Student: The target is a PRC-barrel domain-containing protein from Oceanirhabdus: MYRKYDFMSMEIYNLKGKRLGTVNDICFNFSKNTVVGFTVESAIPFKKNGFIHKNDVIYFNDNMIAKDFGVIEGIPLKNILNMDVYNLDGHIVGIVSDVIIDKELRLVGLVLSGGLLKDIFQGRRIISVKRIILGEENIIYYGKERIMFRNLVHI

The starting antibody Fv is: VH: QVQLVQSGAEVKKPGASVKVSCKASGYTNGFVLYSWVRQAPGQGIEWMGWIAFQNGKANYAQKVQGRVTMTTDRSTSTAYMDLRSLRSDDTAVYYCARIVVHPSRDNSSDGLEMVWGQGTTVTVSS VL: DVVMTQSPLSLPVTLGQPASISCRSSQSLVDIFGDNDLNWFQQRPGQSPRRLIYKASNRVSGVPDRFSGSGSGTDFTLKISRVEAEDVGFYYCMQDHDEPYTFGGGTKVEIK

Predicted starting complex, target first:
């Protein structure tokens, strides 16, 4: 399972080992709950921005190997971070702080923050993306089950 | 130096299939492609496609698409090329090449380390 | 598909004399980095191919300096400054700009 920081600033090379740039952001399709690609801070002179479609990603681990730049698609993670998440009763469940992505680049979950102290003592909540409605400024979570991450700090 | 050892020569009839293996003698790190080419008797070299060793992602030349399947076995460090519905014009020496991609921040050097197998003769005759 | 045209098809050469092989592509091989995606391969009799030149003009490590490549865009040349007996065999240009990757028809270098 991968988080946002596993991808941010990842170096991108082509099949000949030439540097294309670094990952700037992750873009999603929330209708299909998948990564669609990555925005790129381009290494190429006179080309400031790029986009790598997920189908052009050949392999990733510490670095990404990709074919070519394509056309920008999807909703950037920067647009989703810090959104308030409400339940059906109108109560705040938390604020989007991270994502959970699998090896097939499927969006599995959102990591929610409840605040610094709450995160330390109780951990962060994970909600399934199958149970959300994405709005322009906030998210509605209508599931009843949650997974709590306990922080490693023992109190 | 890593050595690539391919499977032995094969004689097939039209309509049959052939599976050629390509075994690496040593362990490798990093991103690895296996590329397959073929060379008909007295002819030039034709690219058939490549497969990424780590995840099995493959890309095939259109001329053989639909008839070729490339696979890998990570436990034995072996790549395979399976060609189906053989015709007499598939008679060739088939080569595998292992390509290690070496990322370069400044694009100042050869990004590829390439090693070739010895070749596998496939003869298709009635 | 990118068509690669080599000439000559056969090149008999006297030992110690220069050899020159031409390759032309049906479209430009210049990539977004400004590099030419053109390679030269050598295939000695009974052997697997061996890459000699990458990016049109750069020698692969371990290749003798008598081999040199030049050209840009669509027209490329491989030169052997002084042919040795071990240089007998076939030479191929290959583009890795667009899939499918394609080879030239080959040039047979042989000693007179």
């Amino acid at each position: 399972m991968y988080r946002k920081y596993d991808f941010m600033s990842m170096e991108i090379y082509n099949l000949k080992g030439k540097r294309l740039g670094t990952v700037n952001d992750i873009c999603f399709n929330f209708s299909k709950n998948t990564v669609v690609g990555f925005t790129v801070e381009s290494a190429i002179p006179f080309k400031k921005n790029g986009f790598i479609h997920k189908n052009d990603v050949i392999y990733f681990n510490d670095n990404m190997i990709a074919k070519d730049f394509g056309v920008i698609e999807g909703i950037p993670l920067k647009n989703i971070l810090n959104m308030d998440v409400y339940n059906l009763d109108g109560h705040i469940v938390g604020i989007v702080s991270d994502v959970i992505i699998d090896k097939e680049l499927r969006l599995v979950g959102l990591v929610l923050s409840g605040g610094l102290l709450k995160d330390i003592f109780q951990g962060r909540r994970i909600i399934s993306v199958k149970r959300i409605i994405l709005g322009e400024e906030n998210i509605i979570y209508y599931g009843k089950e949650r997974i709590m991450f306990r922080n490693l700090v023992h109190i | 130096q890593v050595q690539l050892v391919q499977s032995g020569a094969e004689v097939k009839k039209p309509g049959a299939s052939v599976k050629v293996s390509c075994k690496a003698s040593g362990y490798t790190n990093g991103f690895v492609l296996y590329s397959w080419v073929r060379q008909a008797p007295g002819q030039g070299i034709e690219w058939m496609g490549w497969i990424a060793f780590q995840n099995g992602k493959a890309n095939y030349a259109q001329k053989v698409q639909g008839r070729v399947t490339m696979t890998t076995d990570r436990s034995t460090s072996t790549a395979y090329m399976d060609l189906r519905s053989l015709r007499s014009d598939d008679t060739a020496v088939y080569y595998c090449a292992r390509i290690v991609v070496h990322p370069s921040r400044d694009n100042s050097s050869d990004g590829l380390e390439m090693v070739w197998g010895q070749g596998t003769t496939v003869t298709v005759s009635s | 598909d990118v068509v690669m045209t080599q000439s000559p098809l056969s090149l008999p050469v006297t030992l110690g004399q220069p050899a020159s092989i031409s390759c032309r592509s049906s479209q430009s091989l210049v990539d977004i980095f400004g590099d030419n995606d053109l390679n030269w391969f050598q295939q000695r009799p009974g052997q697997s191919p061996r890459r000699l030149i990458y990016k049109a003009s750069n020698r692969v490590s371990g290749v003798p300096d008598r081999f040199s490549g030049s050209g840009s865009g669509t027209d490329f040349t491989l030169k052997i400054s002084r042919v040795e007996a071990e240089d007998v065999g076939f030479y191929y240009c290959m583009q890795d700009h667009d899939e499918p990757y394609t080879f030239g028809g080959g040039t047979k270098v042989e000693i007179k």

Tutor: Every structure and outcome here comes from prediction rather than measurement.

Student: Consider L:D35Y/L:D96S, with each chain numbered sequentially, H: and L: marking heavy and light, and target residues unprefixed. Does it raise, lower, or preserve predicted binding?

Tutor: Lowers it sharply, so the starting design remains our template, the best so far. There, L:D35 forms a salt bridge with K18, while L:D96 rests against K16 and hydrogen-bonds to it through its own backbone. The variant cannot be placed reliably. Removing acids beside these lysines is a plausible cause, though either replacement could dominate.

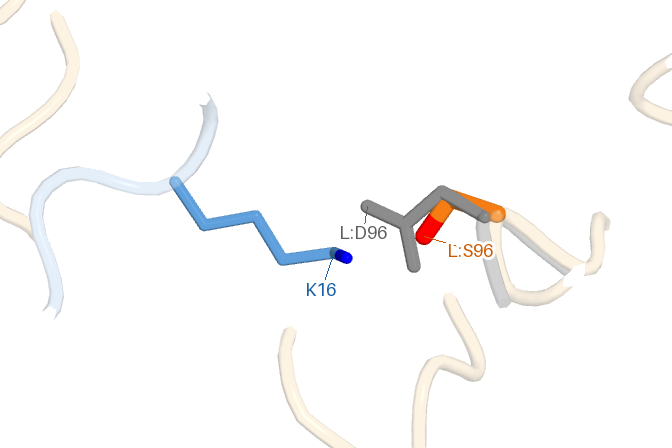
L:D96S is overlaid on the template's pose near K16, with the old side chain gray, the new one orange and the target blue. Each close-up shows one of several predicted models, with close polar atoms joined by dashes; the text goes by what most predictions agree on, which may be fewer bonds.

Student: True or false: compared with the template, H:N107G/H:D110Y changes predicted binding very little.

Tutor: False; predicted binding deteriorates greatly. In the template's CDR-H3, H:N107 lies against K18, while H:D110 has no consistent target contact. The variant has no dependable pose. Glycine removes a side chain and may loosen the loop, but the bulky tyrosine could also disturb it.

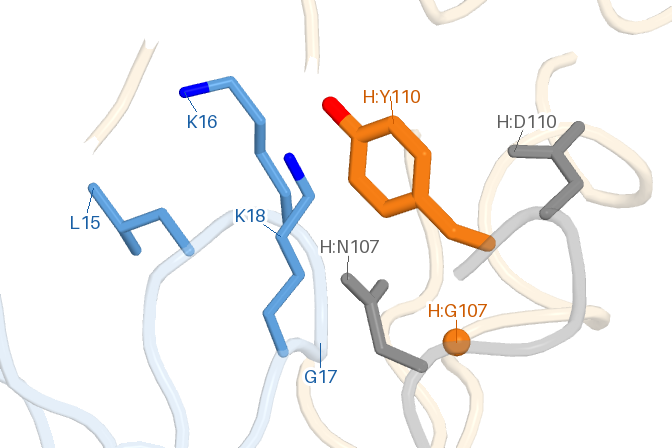
H:N107G/H:D110Y is overlaid on the template's pose beside L15, K16, G17 and K18.

Student: What's the predicted effect of H:N55Q/H:N107L on binding?

Tutor: Negative, strongly so. The template's H:N55 hydrogen-bonds to the I58 backbone, and H:N107 meets K18. Glutamine may be too long for that bond, and leucine cannot match asparagine's polarity. Without a trustworthy pose for the variant, both explanations are conjecture.

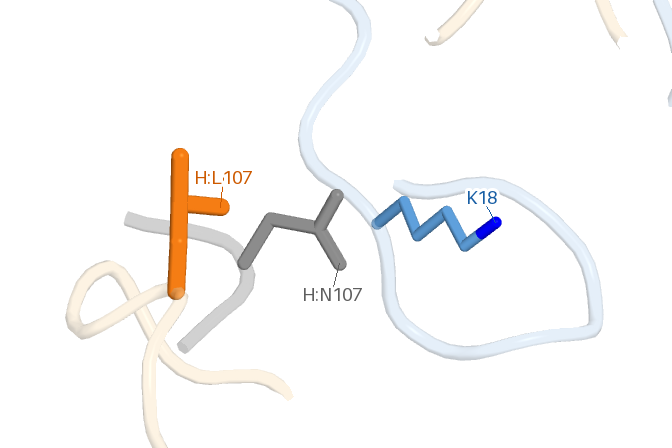
H:N107L is overlaid on the template's pose next to K18.

Student: Describe how the H:R105K/L:H97N variant is expected to bind compared with the template.

Tutor: It is expected to bind about as the template does, and is not kept. H:R105 pairs with E11 but also sits near the positive R19. Lysine loses the salt bridge and only grazes Y13 and R19, while L:N97 brushes K16 where histidine has no stable contact. Lost attraction and relieved repulsion may roughly cancel.

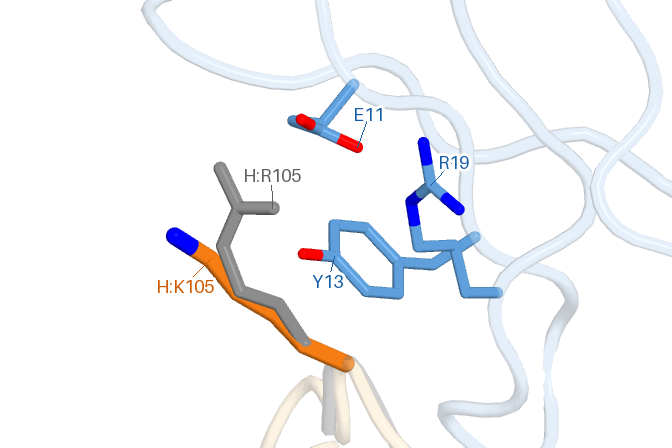
H:R105K is shown with E11, Y13 and R19.

Student: Consider H:N59K/L:E99M. Does it raise, lower, or preserve modelled binding?

Tutor: Lowers it. L:E99 forms a salt bridge with K67; methionine instead lies against L15 and K67. H:K59 loses asparagine's faint contact with K67. Elsewhere, H:N55 gains contact with Y59, but H:W50 leaves L15 and H:K57 loses its hydrogen bond to the target's N55 backbone. Both replacements make the surroundings of K67 less negative, which probably suits that lysine poorly.

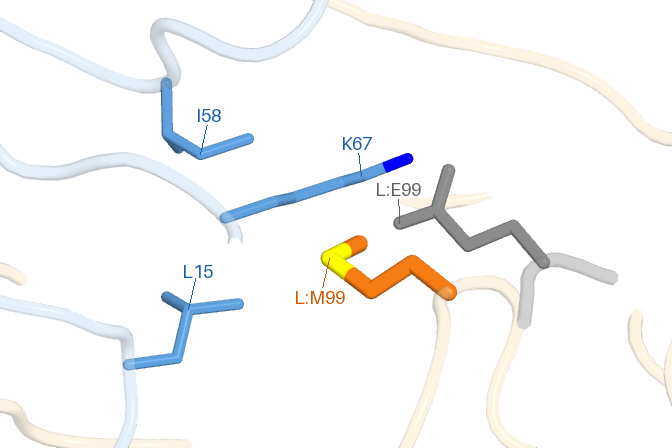
L:E99M is shown with L15, I58 and K67, with the old binder overlaid on the new pose.

Student: True or false: H:N55R/L:Y101K changes the template's predicted binding very little.

Tutor: False; predicted binding falls steeply. In the template, H:N55 bonds to the I58 backbone and L:Y101 just reaches L15. The variant's placement is too uncertain to read. Extra positive charge may be unwelcome on this lysine-rich surface. Both steps replacing H:N55 fare badly, although neither isolates it.

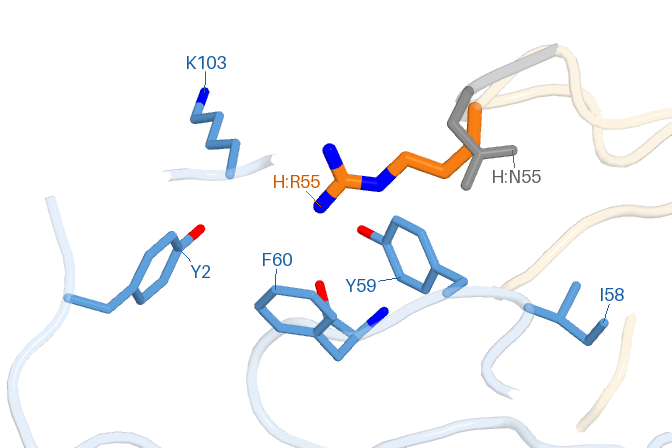
H:N55R is overlaid on the template's pose among Y2, I58, Y59, F60 and K103.

Student: What's the expected effect of H:A52F/L:D37E on binding?

Tutor: Neutral, so the template stays. Alanine hardly reaches I58, whereas H:F52 presses against I58 and Y59. L:E37 keeps the salt bridge to K16 but loses the one to K18. K16 gains contact with H:V101 and a salt bridge with L:D96, while H:F31 leaves I58, H:Q54 leaves Y59, and H:K57 loses its bond to the target's N55. The gains and losses seem to balance.

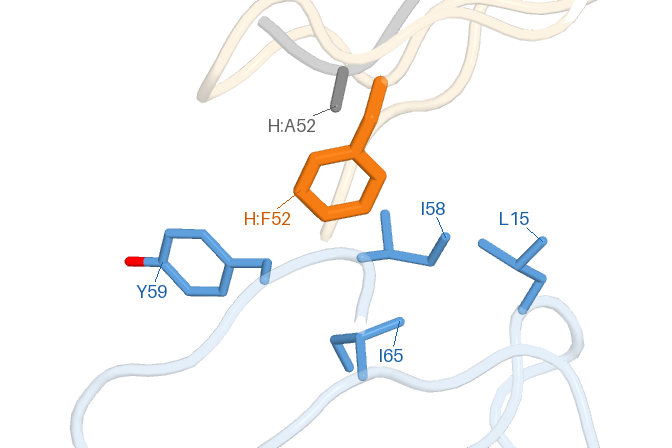
H:A52F is shown with L15, I58, Y59 and I65.

Student: Describe the predicted binding of H:N59L/L:Y101F relative to the template.

Tutor: It is predicted to bind more weakly. H:L59 skims K67 just as asparagine does, and L:F101 loses tyrosine's slight contact with L15. Both replacements remove polar groups, but these small contact changes do not explain the decline.

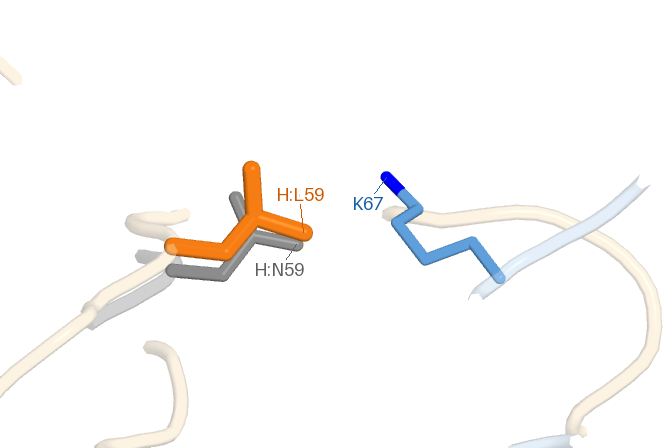
H:N59L is shown beside K67.

Student: Consider H:K57Y/H:R105K. Is binding predicted to rise, fall, or hold?

Tutor: To hold, roughly, and the template is unchanged. H:Y57 keeps lysine's contact with I58 and its hydrogen bond to the target's N55 backbone, but not the bond to V57. H:K105 again gives up E11 for glancing contacts with Y13 and R19. Neither original side chain appears indispensable.

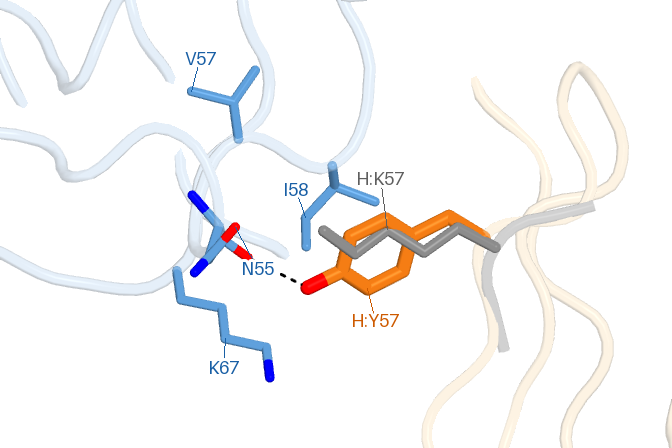
H:K57Y is shown with the target's N55, V57, I58 and K67.

Student: True or false: L:F33G/L:D35N makes little difference to modelled binding.

Tutor: False; modelled binding deteriorates severely. The template's L:F33 ring nestles against K18, R19, L20 and I44, while L:D35 pairs with K18. Glycine removes the ring and asparagine the charge, and no convincing pose emerges. CDR-L1 probably needs that packing, that attraction, or both.

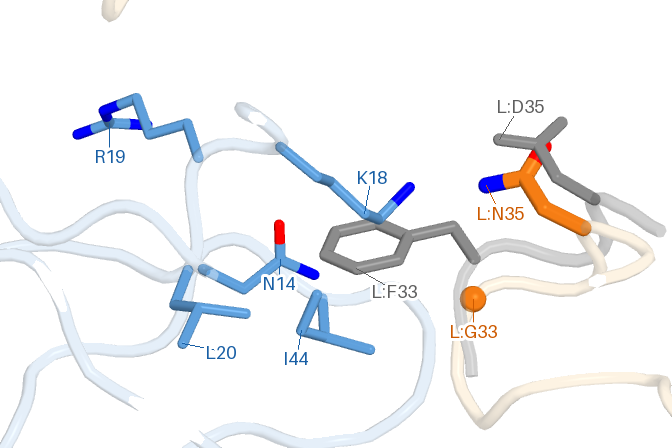
L:F33G/L:D35N is shown with N14, K18, R19, L20 and I44.

Student: What's the effect of H:P103L/H:R105A on predicted binding?

Tutor: Positive, and this variant becomes the template. Proline contacts only Y13, whereas H:L103 also reaches N63 and I65. H:A105 gives up the E11 salt bridge and barely meets R19, no longer placing a positive charge beside it. Broader packing and less repulsion could both help; this step does not separate them.

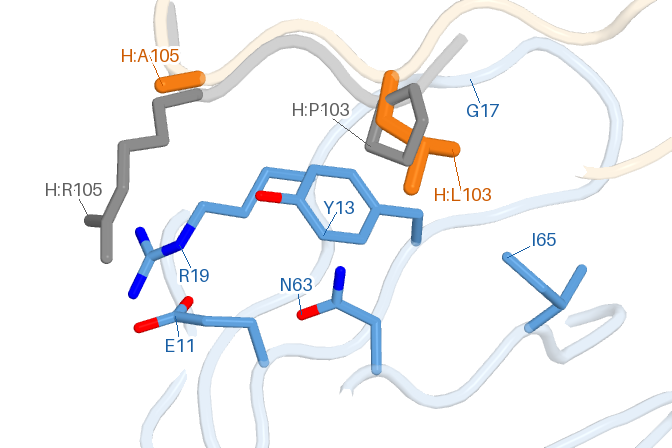
H:P103L/H:R105A is shown with E11, Y13, G17, R19, N63 and I65.

Student: Describe how H:G111N/H:L112I is modelled to bind compared with this template.

Tutor: It is modelled to bind about equally well, and is not carried forward. Glycine only grazes K16, while H:N111 lies against G17 and hydrogen-bonds to its backbone. H:I112 contacts K16 as leucine does, and L:D31 regains a salt bridge to K18 seen in the starting design. The added contacts bring no clear benefit, perhaps because replacing glycine strains the loop.

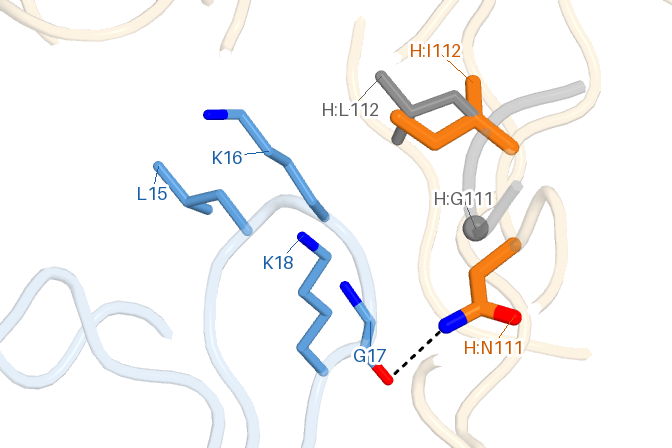
H:G111N/H:L112I is shown with L15, K16, G17 and K18.

Student: Consider H:W50Y/H:L112I. Does it raise, lower, or preserve expected binding?

Tutor: Raises it, and both replacements enter the template. Tryptophan touches L15, I58 and K67; the smaller H:Y50 keeps only L15, and H:I112 stays against K16. Meanwhile H:K57 settles against V57, H:V101 reaches L15, and L:D31 pairs with K18. A smaller ring may let its neighbors fit better. Since the previous step also includes H:L112I and changes little, tyrosine is a plausible contributor, but it is never tested alone.

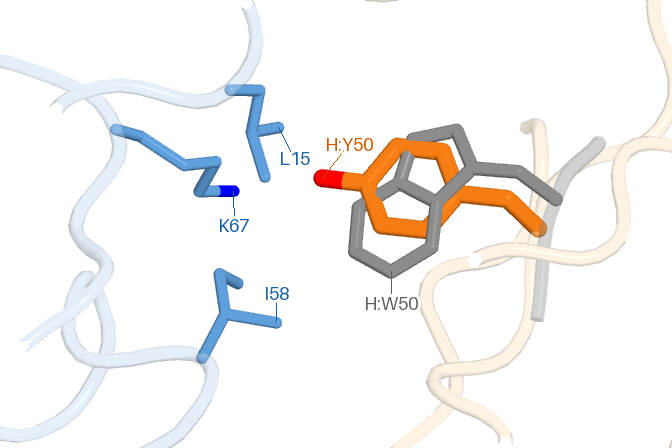
H:W50Y is shown with L15, I58 and K67.

Student: True or false: against the updated template, L:D31V/L:I32M changes predicted binding very little.

Tutor: False; predicted binding deteriorates. L:V31 loses the K18 salt bridge and finds no lasting contact. L:M32 keeps isoleucine's contact with I44 but not F69. L:F33 trades R19 for P45, H:F31 leaves L15, and H:N107 leaves K18. Lost charge pairing and looser packing may both contribute.

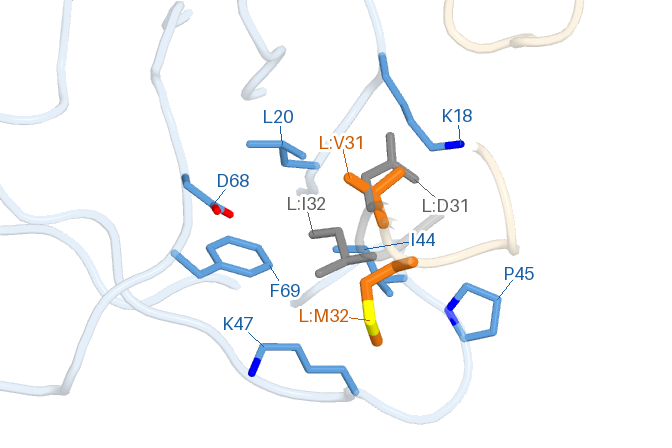
L:D31V/L:I32M is shown with target residues including K18, I44, P45 and F69.

Student: What's the computed effect of H:F31E/H:L103R on binding?

Tutor: Negative, by a wide margin. H:F31 covers L15, I58, Y59 and I65, whereas glutamate retains only Y59 and I65. H:R103 keeps Y13 and N63 but loses I65. H:Y50 gains contact with I58 and L:D37 with K16, yet H:K57 leaves V57 and I58, and L:D31 loses its K18 salt bridge. Charged side chains likely suit this hydrophobic patch poorly, since burying them costs their interactions with water.

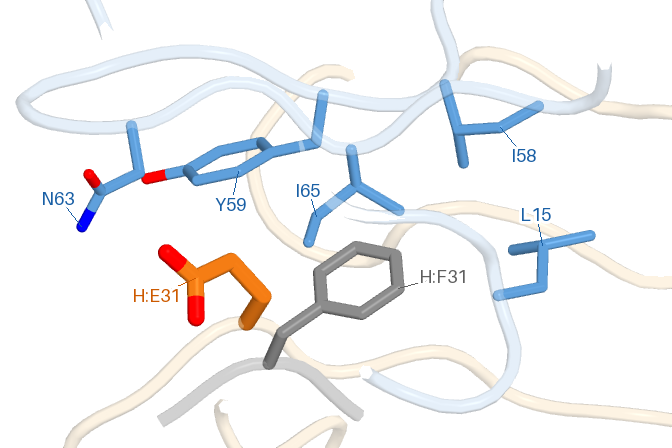
H:F31E is shown with L15, I58, Y59, N63 and I65.

Student: Which design comes out best overall?

Tutor: The one carrying H:W50Y/H:P103L/H:R105A/H:L112I, with its light chain unchanged. It is predicted to bind far better than the start, with moderate confidence in the modelled interface. Its sequence is: VH: QVQLVQSGAEVKKPGASVKVSCKASGYTNGFVLYSWVRQAPGQGIEWMGYIAFQNGKANYAQKVQGRVTMTTDRSTSTAYMDLRSLRSDDTAVYYCARIVVHLSADNSSDGIEMVWGQGTTVTVSS VL: DVVMTQSPLSLPVTLGQPASISCRSSQSLVDIFGDNDLNWFQQRPGQSPRRLIYKASNRVSGVPDRFSGSGSGTDFTLKISRVEAEDVGFYYCMQDHDEPYTFGGGTKVEIK

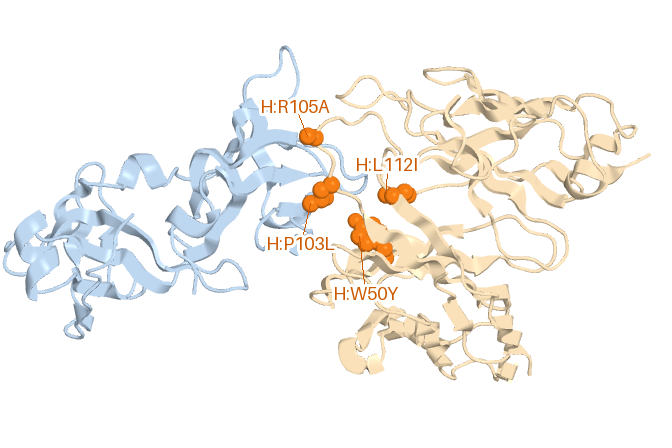
The whole final complex shows the target in pale blue and the binder in pale orange, with side chains that differ from the start as orange spheres.

Student: What does this target want from a binder?

Tutor: The predictions favor hydrophobic cover for the patch around Y13, L15, I58, Y59 and I65, supplied by aromatic H:F31 and H:Y50 and aliphatic H:V101 and H:L103. Around I44, they favor the nonpolar L:I32 and L:F33.

They also favor acids facing the target's lysines: L:D31 and L:D35 at K18, L:D37 and L:D96 at K16, and L:E99 at K67. Small polar residues complete the fit, with H:N55 bonding to the I58 backbone, H:S104 pairing backbones with G17, and H:N107 lying against K18. Heavy-chain positions 57 and 105 appear more tolerant.

Because the replacements come in pairs, each position's role remains an inference. Still, the predictions argue against neutralizing those acids, stripping away the L:F33 ring, replacing H:N55 or H:N107, or putting charge on the hydrophobic patch.